The binder covers a patch of β-strands and adjoining loops on a peptidase inhibitor family I36 protein from Streptomyces, a surface that mixes aromatic and aliphatic side chains with serines and glycines. It is a 93-residue minibinder, and it initially meets this patch with helices 4 and 5 and its tail. Nothing here is measured: structures and outcomes alike are computed predictions.

Target sequence: MAVTATPANAAYNCGSNQVCLYKNSDFTGSVFILPQITNSYGVKIFCAPDLAQNKYTDGTSVNNSVSSVVNNSNSVIFLADYRGPGGKHTGISGGSRLWNLDSVQTFDSSGKQTYESFNDRASYAC

Starting binder: NSGFNAEELAKKVDSMSKKEAEEVLKEALERLKNKNLSNREKANYADLASRSLKKLGRTEELEKVAKKYYAEAQGSKDLSYQIDILRMVTADV

Computed backbone of the complex, before any changes:
């Protein structure tokens, strides 16, 4: 498990149709690739509904540690404060990347918009 | 407060009879034909319809409804609507 092929001096290069959550800004550090699952309604989604259960390639927890995102899929991906999802949330458009999460369009449960940091904050990514 | 409250009914679908779920489903689907619905209304009616279809075991129709609104939300610029529909489709994940 600790023997993954990530080079010592290069970050994982997020592949086609992958959604990559990075531990550090600038698409660096360890990575977690969102699995694509089929839900009970038959919809295929990129989803990790409880990031506390997921680990980066270096074995550390993804929870509350995501700092940059590459979305090479065709889907919008949402980061949220809590599983459920709960709390506030922010979306990353398909084909987009965010080299940091220091000021992102953020919505509360009523749809009220702010610009907040989501750095090291997400517990949900679907 | 004599109206159809989709959000409250969605919480009660599991305790409804199948006859009640059929009636609720029919009304939710009829309301979804209204092209002037707000995104919040659409999300509430789609969620109610989905829960009712699941209760009724009408899984092919459920898949169609879920895929329709997921695709619409993916194409929307309304992030709150997108998360409302995502909440619906990730409820069992």
């Amino acid at each position: 498990m600790a023997v993954t092929a990530t080079p010592a001096n290069a970050a994982y290069n997020c592949g086609s149709n992958q959604v990559c959550l990075y531990k550090n800004s600038d698409f660096t550090g360890s990575v977690f690739i969102l699995p694509q699952i089929t839900n009970s309604y038959g919809v295929k989604i990129f989803c990790a509904p409880d990031l506390a259960q997921n680990k980066y390639t270096d074995g550390t927890s993804v929870n509350n540690s995501v700092s940059s995102v590459v979305n090479n899929s065709n889907s919008v991906i949402f980061l949220a404060d809590y599983r459920g999802p709960g709390g506030k949330h922010t979306g990353i458009s398909g084909g987009s990347r965010l080299w940091n999460l220091d000021s992102v369009q953020t919505f509360d449960s009523s749809g009220k918009q702010t610009y907040e940091s989501f750095n090291d904050r997400a517990s949900y990514a679907c | 407060n004599s109206g159809f409250n989709a959000e409250e009914l969605a919480k009660k679908v599991d305790s409804m009879s199948k006859k009640e779920a059929e009636e609720v489903l029919k009304e939710a689907l009829e309301r979804l034909k209204n092209k002037n619905l707000s995104n919040r209304e659409k999300a509430n009616y789609a969620d109610l319809a989905s829960r009712s279809l699941k209760k009724l075991g009408r899984t092919e129709e459920l898949e169609k409804v879920a895929k329709k609104y997921y695709a619409e939300a993916q194409g929307s610029k309304d992030l709150s609507y997108q998360i409302d529909i995502l909440r619906m489709v990730t409820a069992d994940v």

Each variant is made from, and compared with, the best design so far, called the incumbent. All changes are to the binder.

## A66Y + D92N

In helix 4, A66 rests on target Y41, while tail residue D92 hydrogen-bonds to target S40. Is it true that A66Y + D92N and the starting design bind about equally?

No, the variant is predicted to bind worse. Y66 still meets target Y41, but N92 finds no steady partner. Either the added bulk or the lost hydrogen bond could be responsible.

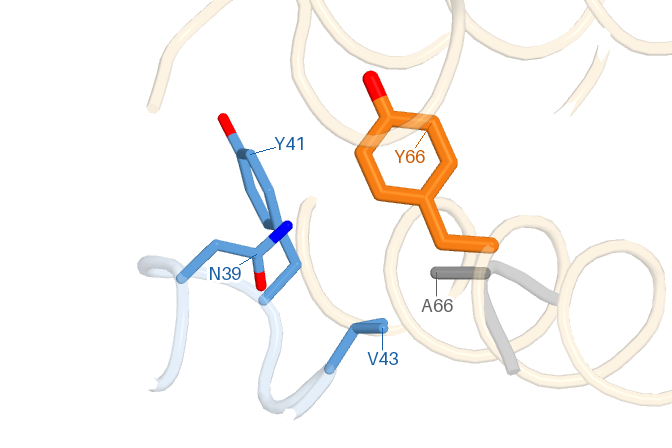
A66Y near target N39, Y41 and V43, with the old side chain gray, the new one orange and target residues blue. These views use one predicted model apiece and draw its polar contacts as dashes; the text counts only contacts that most of the models share.

## S80Q

S80, in helix 5, only grazes target F107 and G111. Is the S80Q variant a poorer binder than the incumbent?

No, it is modelled as equivalent. Glutamine merely brushes target H89, D108 and G111, suggesting a peripheral position.

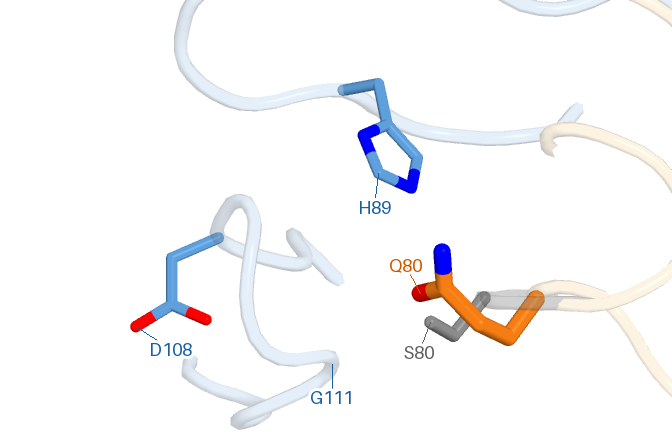
S80Q with target H89, D108 and G111.

## L79M

L79, also in helix 5, lies against target F78 and F107. Does L79M hurt binding?

No, predicted binding is essentially unchanged. Methionine keeps target F107 and trades F78 for G91, so one hydrophobic side chain seems to substitute for another.

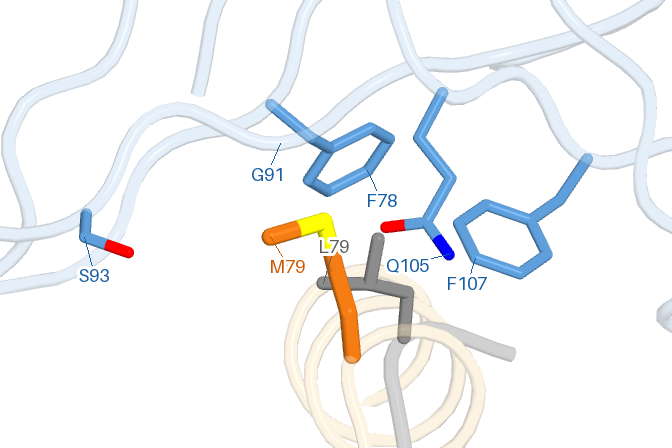
L79M among target F78, G91 and F107.

## E63V

E63, in helix 4, sits against target Y41 and G42. True or false: the E63V variant and the incumbent bind about equally?

True, as computed. Valine retains only target Y41, and binder Q74 leaves target S75. The negative charge appears dispensable.

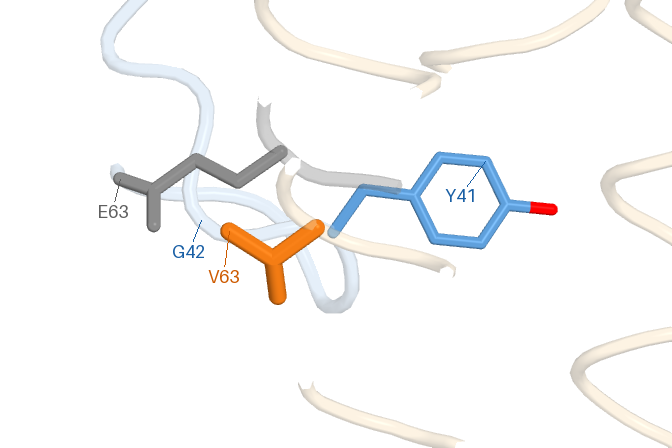
E63V beside target Y41 and G42.

## E63D + A66W

E63 and A66 both touch target Y41, and E63 also reaches G42. Is E63D + A66W a poorer binder than the incumbent?

Yes, it is predicted to be poorer. The shorter aspartate only skims those target residues, while tryptophan stays on Y41. Lost reach at 63 or crowding at 66 may be the cause.

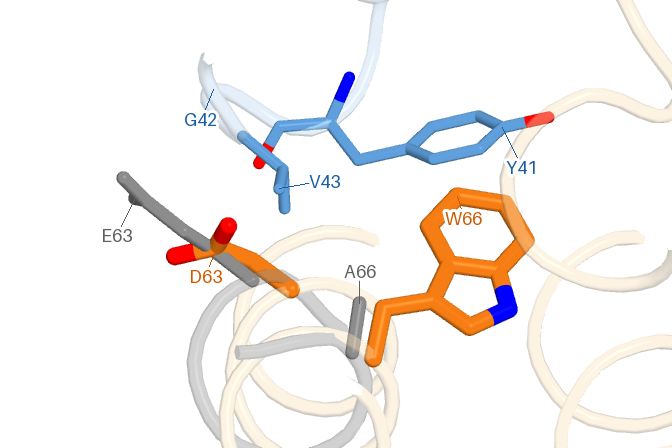
E63D + A66W around target Y41, G42 and V43.

## L62V + Y70F

Along helix 4, L62 touches target Y41, and Y70 covers target V43 and I45. Does L62V + Y70F hurt binding?

No, modelled binding stays about the same. Both replacements keep their partners, suggesting that the ring at 70 matters more than its hydroxyl. Elsewhere, binder R40 and K54 gain hydrogen bonds to target S110 and Y41 respectively, and binder Q74 switches its bond from target V76 to S75.

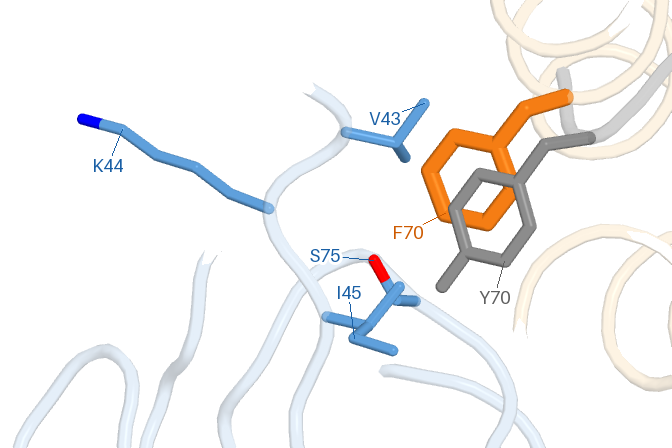
Y70F with target V43, K44, I45 and S75.

## E60G + Q82R

E60, in helix 4, has no steady target contact, whereas Q82, in helix 5, leans on target V76 and F78. Is it true that E60G + Q82R binds about as well as the incumbent?

No, it is expected to bind worse. Arginine loses target F78, and binder Q74 loses target S75 and V76. The charged side chain may suit this nonpolar spot poorly, or glycine may loosen helix 4.

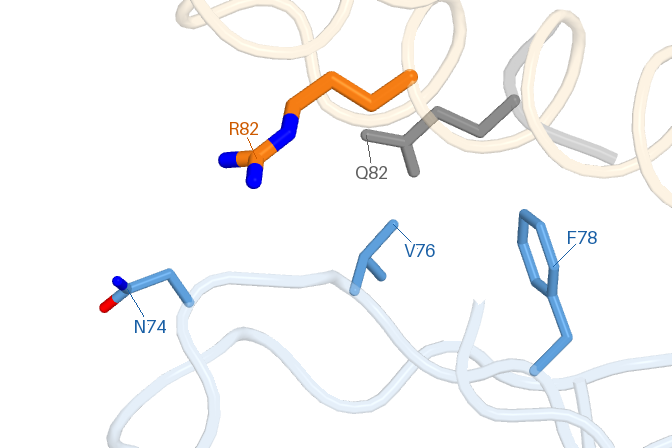
Q82R near target N74, V76 and F78.

## E63Q + T90S

The incumbent is still the starting design, where E63 touches target Y41 and G42, and T90, in helix 5, hydrogen-bonds to target Y124 and touches C126. Is E63Q + T90S a poorer binder?

No, it is predicted to bind better, and it becomes the incumbent. Q63 hydrogen-bonds to the backbone of target S40, S90 preserves threonine's contacts, and binder L86 gains target I45 and I77. Glutamine can donate a hydrogen bond where glutamate cannot, and the smaller serine may let helix 5 settle closer, but neither change is tested alone.

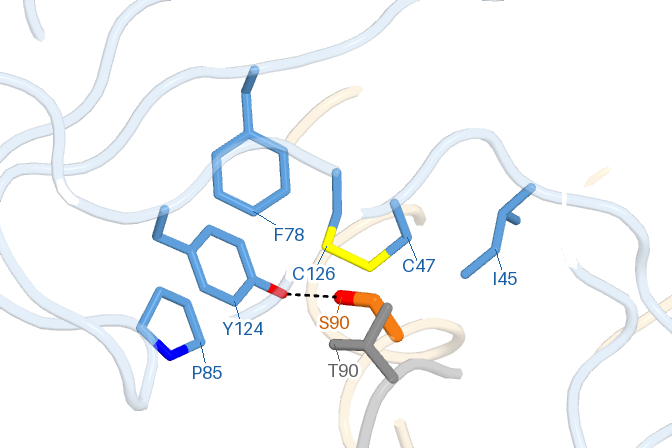
T90S among target I45, F78, Y124 and C126.

## V93D

The binder's last residue, V93, now rests on target I37, C47 and P49. Does V93D hurt binding?

No, it helps in the prediction and is carried forward. Aspartate has no steady contact here. Binder S90 gains a backbone hydrogen bond to target Y124, while binder D92 lets go of target S40 and Y41. The tail seems to rearrange, but the contacts do not clearly explain the gain.

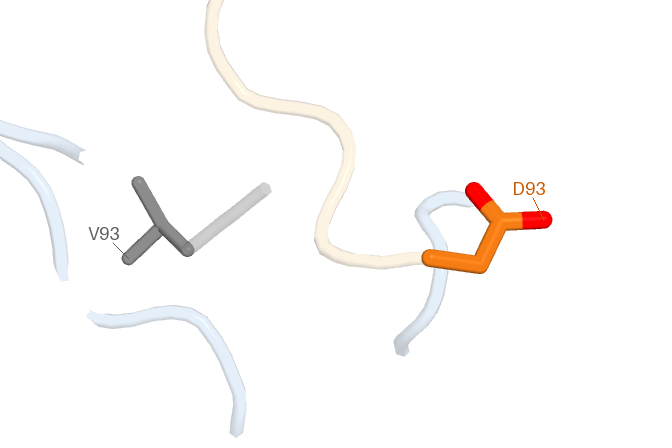
V93D, with the old binder laid onto the new pose and no target residue near enough to draw.

## Q74H + I83E

Q74, in helix 4, skims target N74, S75 and V76, while I83, in helix 5, nestles against target F78, H89, G91 and F107. True or false: Q74H + I83E and the incumbent bind about equally?

False, predicted binding is far worse. H74 touches target S75. E83 hydrogen-bonds to target H89 but loses G91 and F107, and binder R40 and Q63 lose their hydrogen bonds. Burying a charge among aromatic rings is a likely cost, though H74 may contribute.

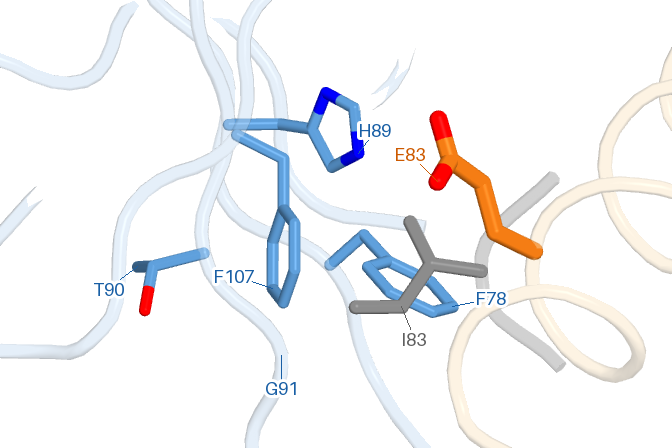
I83E facing target F78, H89, G91 and F107.

## I83K + D92T

I83 occupies that same aromatic patch, and D92 now touches target G84. Is I83K + D92T a poorer binder than the incumbent?

Yes, far poorer by prediction. Lysine keeps target F78 and H89 but loses G91 and F107, T92 has no steady partner, and the hydrogen bonds from binder R40 and Q63 vanish again. Either charge seems unwelcome at 83, although the tail change clouds the comparison.

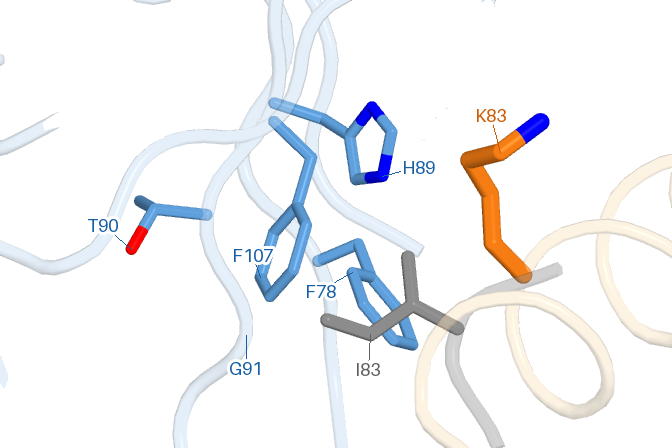
I83K with target F78, H89, G91 and F107.

## L86Q

L86, in helix 5, lies across target I45, V76, I77, F78 and C126. Does L86Q hurt binding?

No, computed binding is essentially unchanged, and the incumbent stays. Glutamine gives up target I45 and I77, while binder Y70 gains a hydrogen bond to target S75, which may compensate.

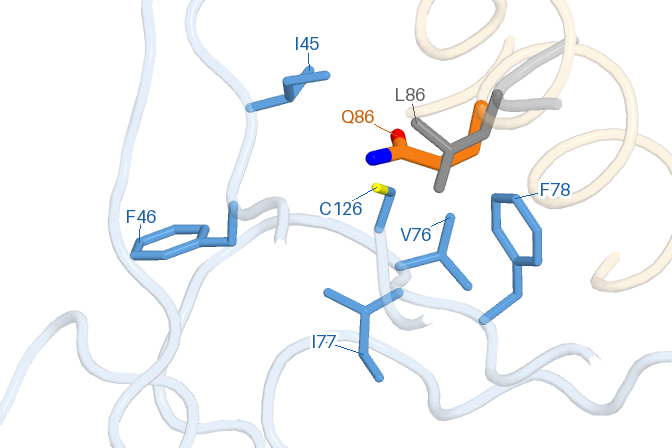
L86Q among target I45, V76, I77, F78 and C126.

## I83Q + L86M

I83 and L86 share target F78, the former extending toward F107 and the latter toward I45. Is it true that I83Q + L86M binds about as well as the incumbent?

No, it is modelled as far worse. Q83 loses target G91 and F107, M86 loses target V76 and I77, and binder R87 leaves target F78 and H89. Glutamine is neutral, so the recurring problem may be the loss of isoleucine's shape and nonpolar surface as much as any charge.

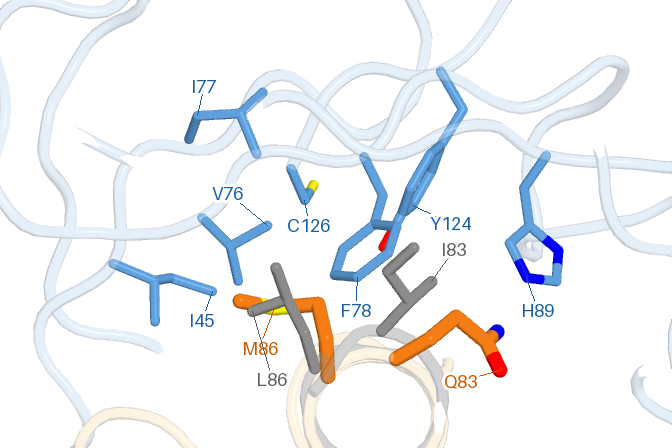
I83Q + L86M with target I45, V76, I77, F78 and H89.

## A91Y

A91, in the tail, lightly brushes target Y41, G84, P85 and Y124. Is the A91Y variant a poorer binder than the incumbent?

No, it is predicted to be better and takes over as incumbent. Y91 forms a backbone hydrogen bond to target Y41, which binder V89 now also touches. The benefit may come from positioning the tail, since the new ring shows no steady packing on the target.

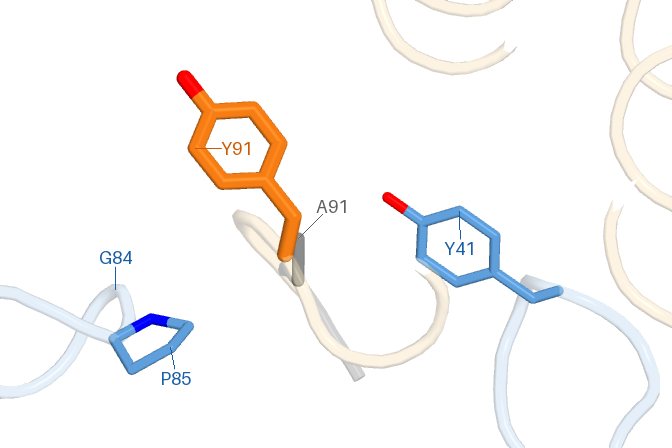
A91Y near target Y41, G84 and P85.

## A66E

A66 still presents its methyl group to target Y41. Does A66E hurt binding?

Yes, predicted binding suffers. Glutamate gains a hydrogen bond to target N39, but the bonds from binder E7 to target S110 and binder Q63 to target S40 disappear. Together with the tyrosine and tryptophan variants, this suggests little room at 66.

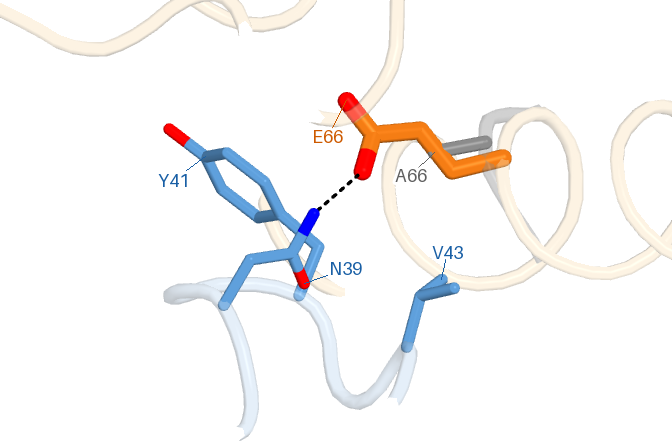
A66E beside target N39, Y41 and V43.

## V89Y

V89, in helix 5, touches target Y41 and V43 and makes a backbone hydrogen bond to N39. True or false: the V89Y variant and the incumbent bind about equally?

False, the variant is computed to bind worse. Tyrosine keeps target N39 and Y41 but loses V43, and binder E7, R40 and S90 lose hydrogen bonds. The larger ring may nudge the binder out of position.

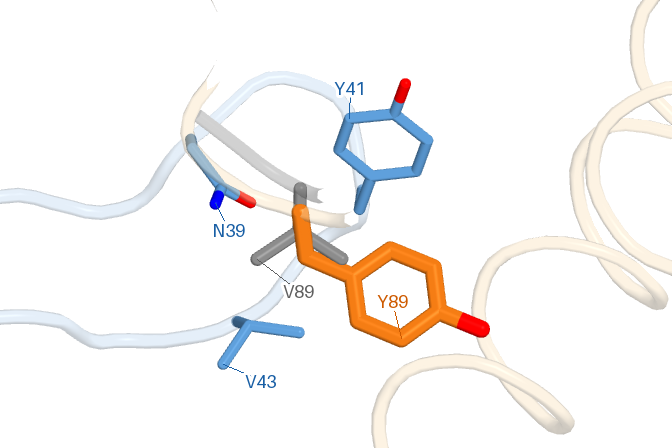
V89Y with target N39, Y41 and V43.

## K67S

K67, in helix 4, lies against target G42. Is the K67S variant a poorer binder than the incumbent?

Yes, it is predicted to be far poorer. Serine only grazes target V43, and binder E7, Q63 and Y91 lose their hydrogen bonds to target S110, S40 and Y41 respectively. Lysine's long chain may brace the binder in a way that supports these other contacts.

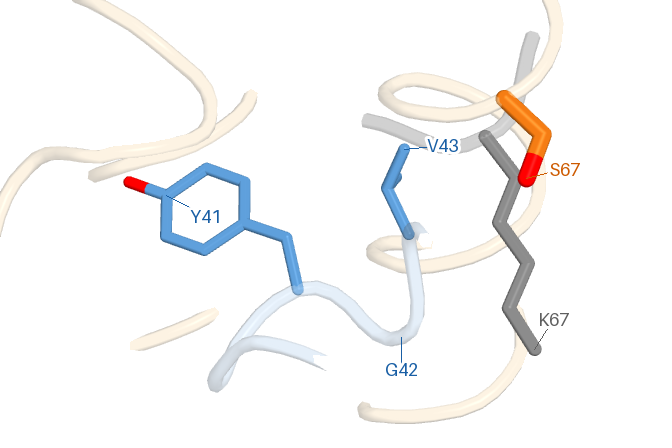
K67S near target Y41, G42 and V43.

## What does this target want from a binder?

The best design carries E63Q + T90S + A91Y + V93D. Its interface is confidently modelled, and it is predicted to bind far better than the start.

Final binder: NSGFNAEELAKKVDSMSKKEAEEVLKEALERLKNKNLSNREKANYADLASRSLKKLGRTEELQKVAKKYYAEAQGSKDLSYQIDILRMVSYDD

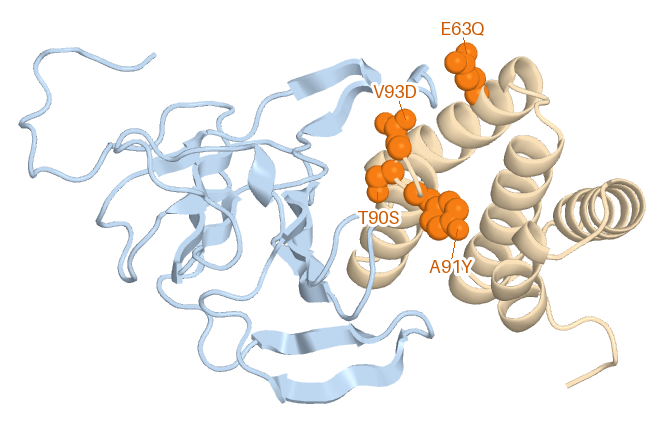
The final complex, with the target pale blue, the binder pale orange and side chains that differ from the start as orange spheres.

The predictions favor a helix 5 that sets nonpolar I83 against target F78, H89 and G91. Every variant with a polar or charged residue at 83 fares far worse, though each carries a second change. Nearby, binder L86 tolerates glutamine and L79 tolerates methionine, while compact valine is preferred to tyrosine at 89.

On helix 4, they favor a small residue at 66, lysine's reach at 67 and an aromatic ring at 70, lining target Y41 to I45. Glutamine at 63, bonding to the backbone of target S40, is favored together with serine at 90, bonding to target Y124. The tail does best with Y91 and D93, the latter reaching target S40 and Y41 in the final model, while binder E7 and R40 hold target S110.

The changes to avoid, by these predictions, are polarity at 83, bulk at 66 or 89, and shortening at 67. A new hydrogen bond is no assurance of improvement when it comes with losses elsewhere on the interface.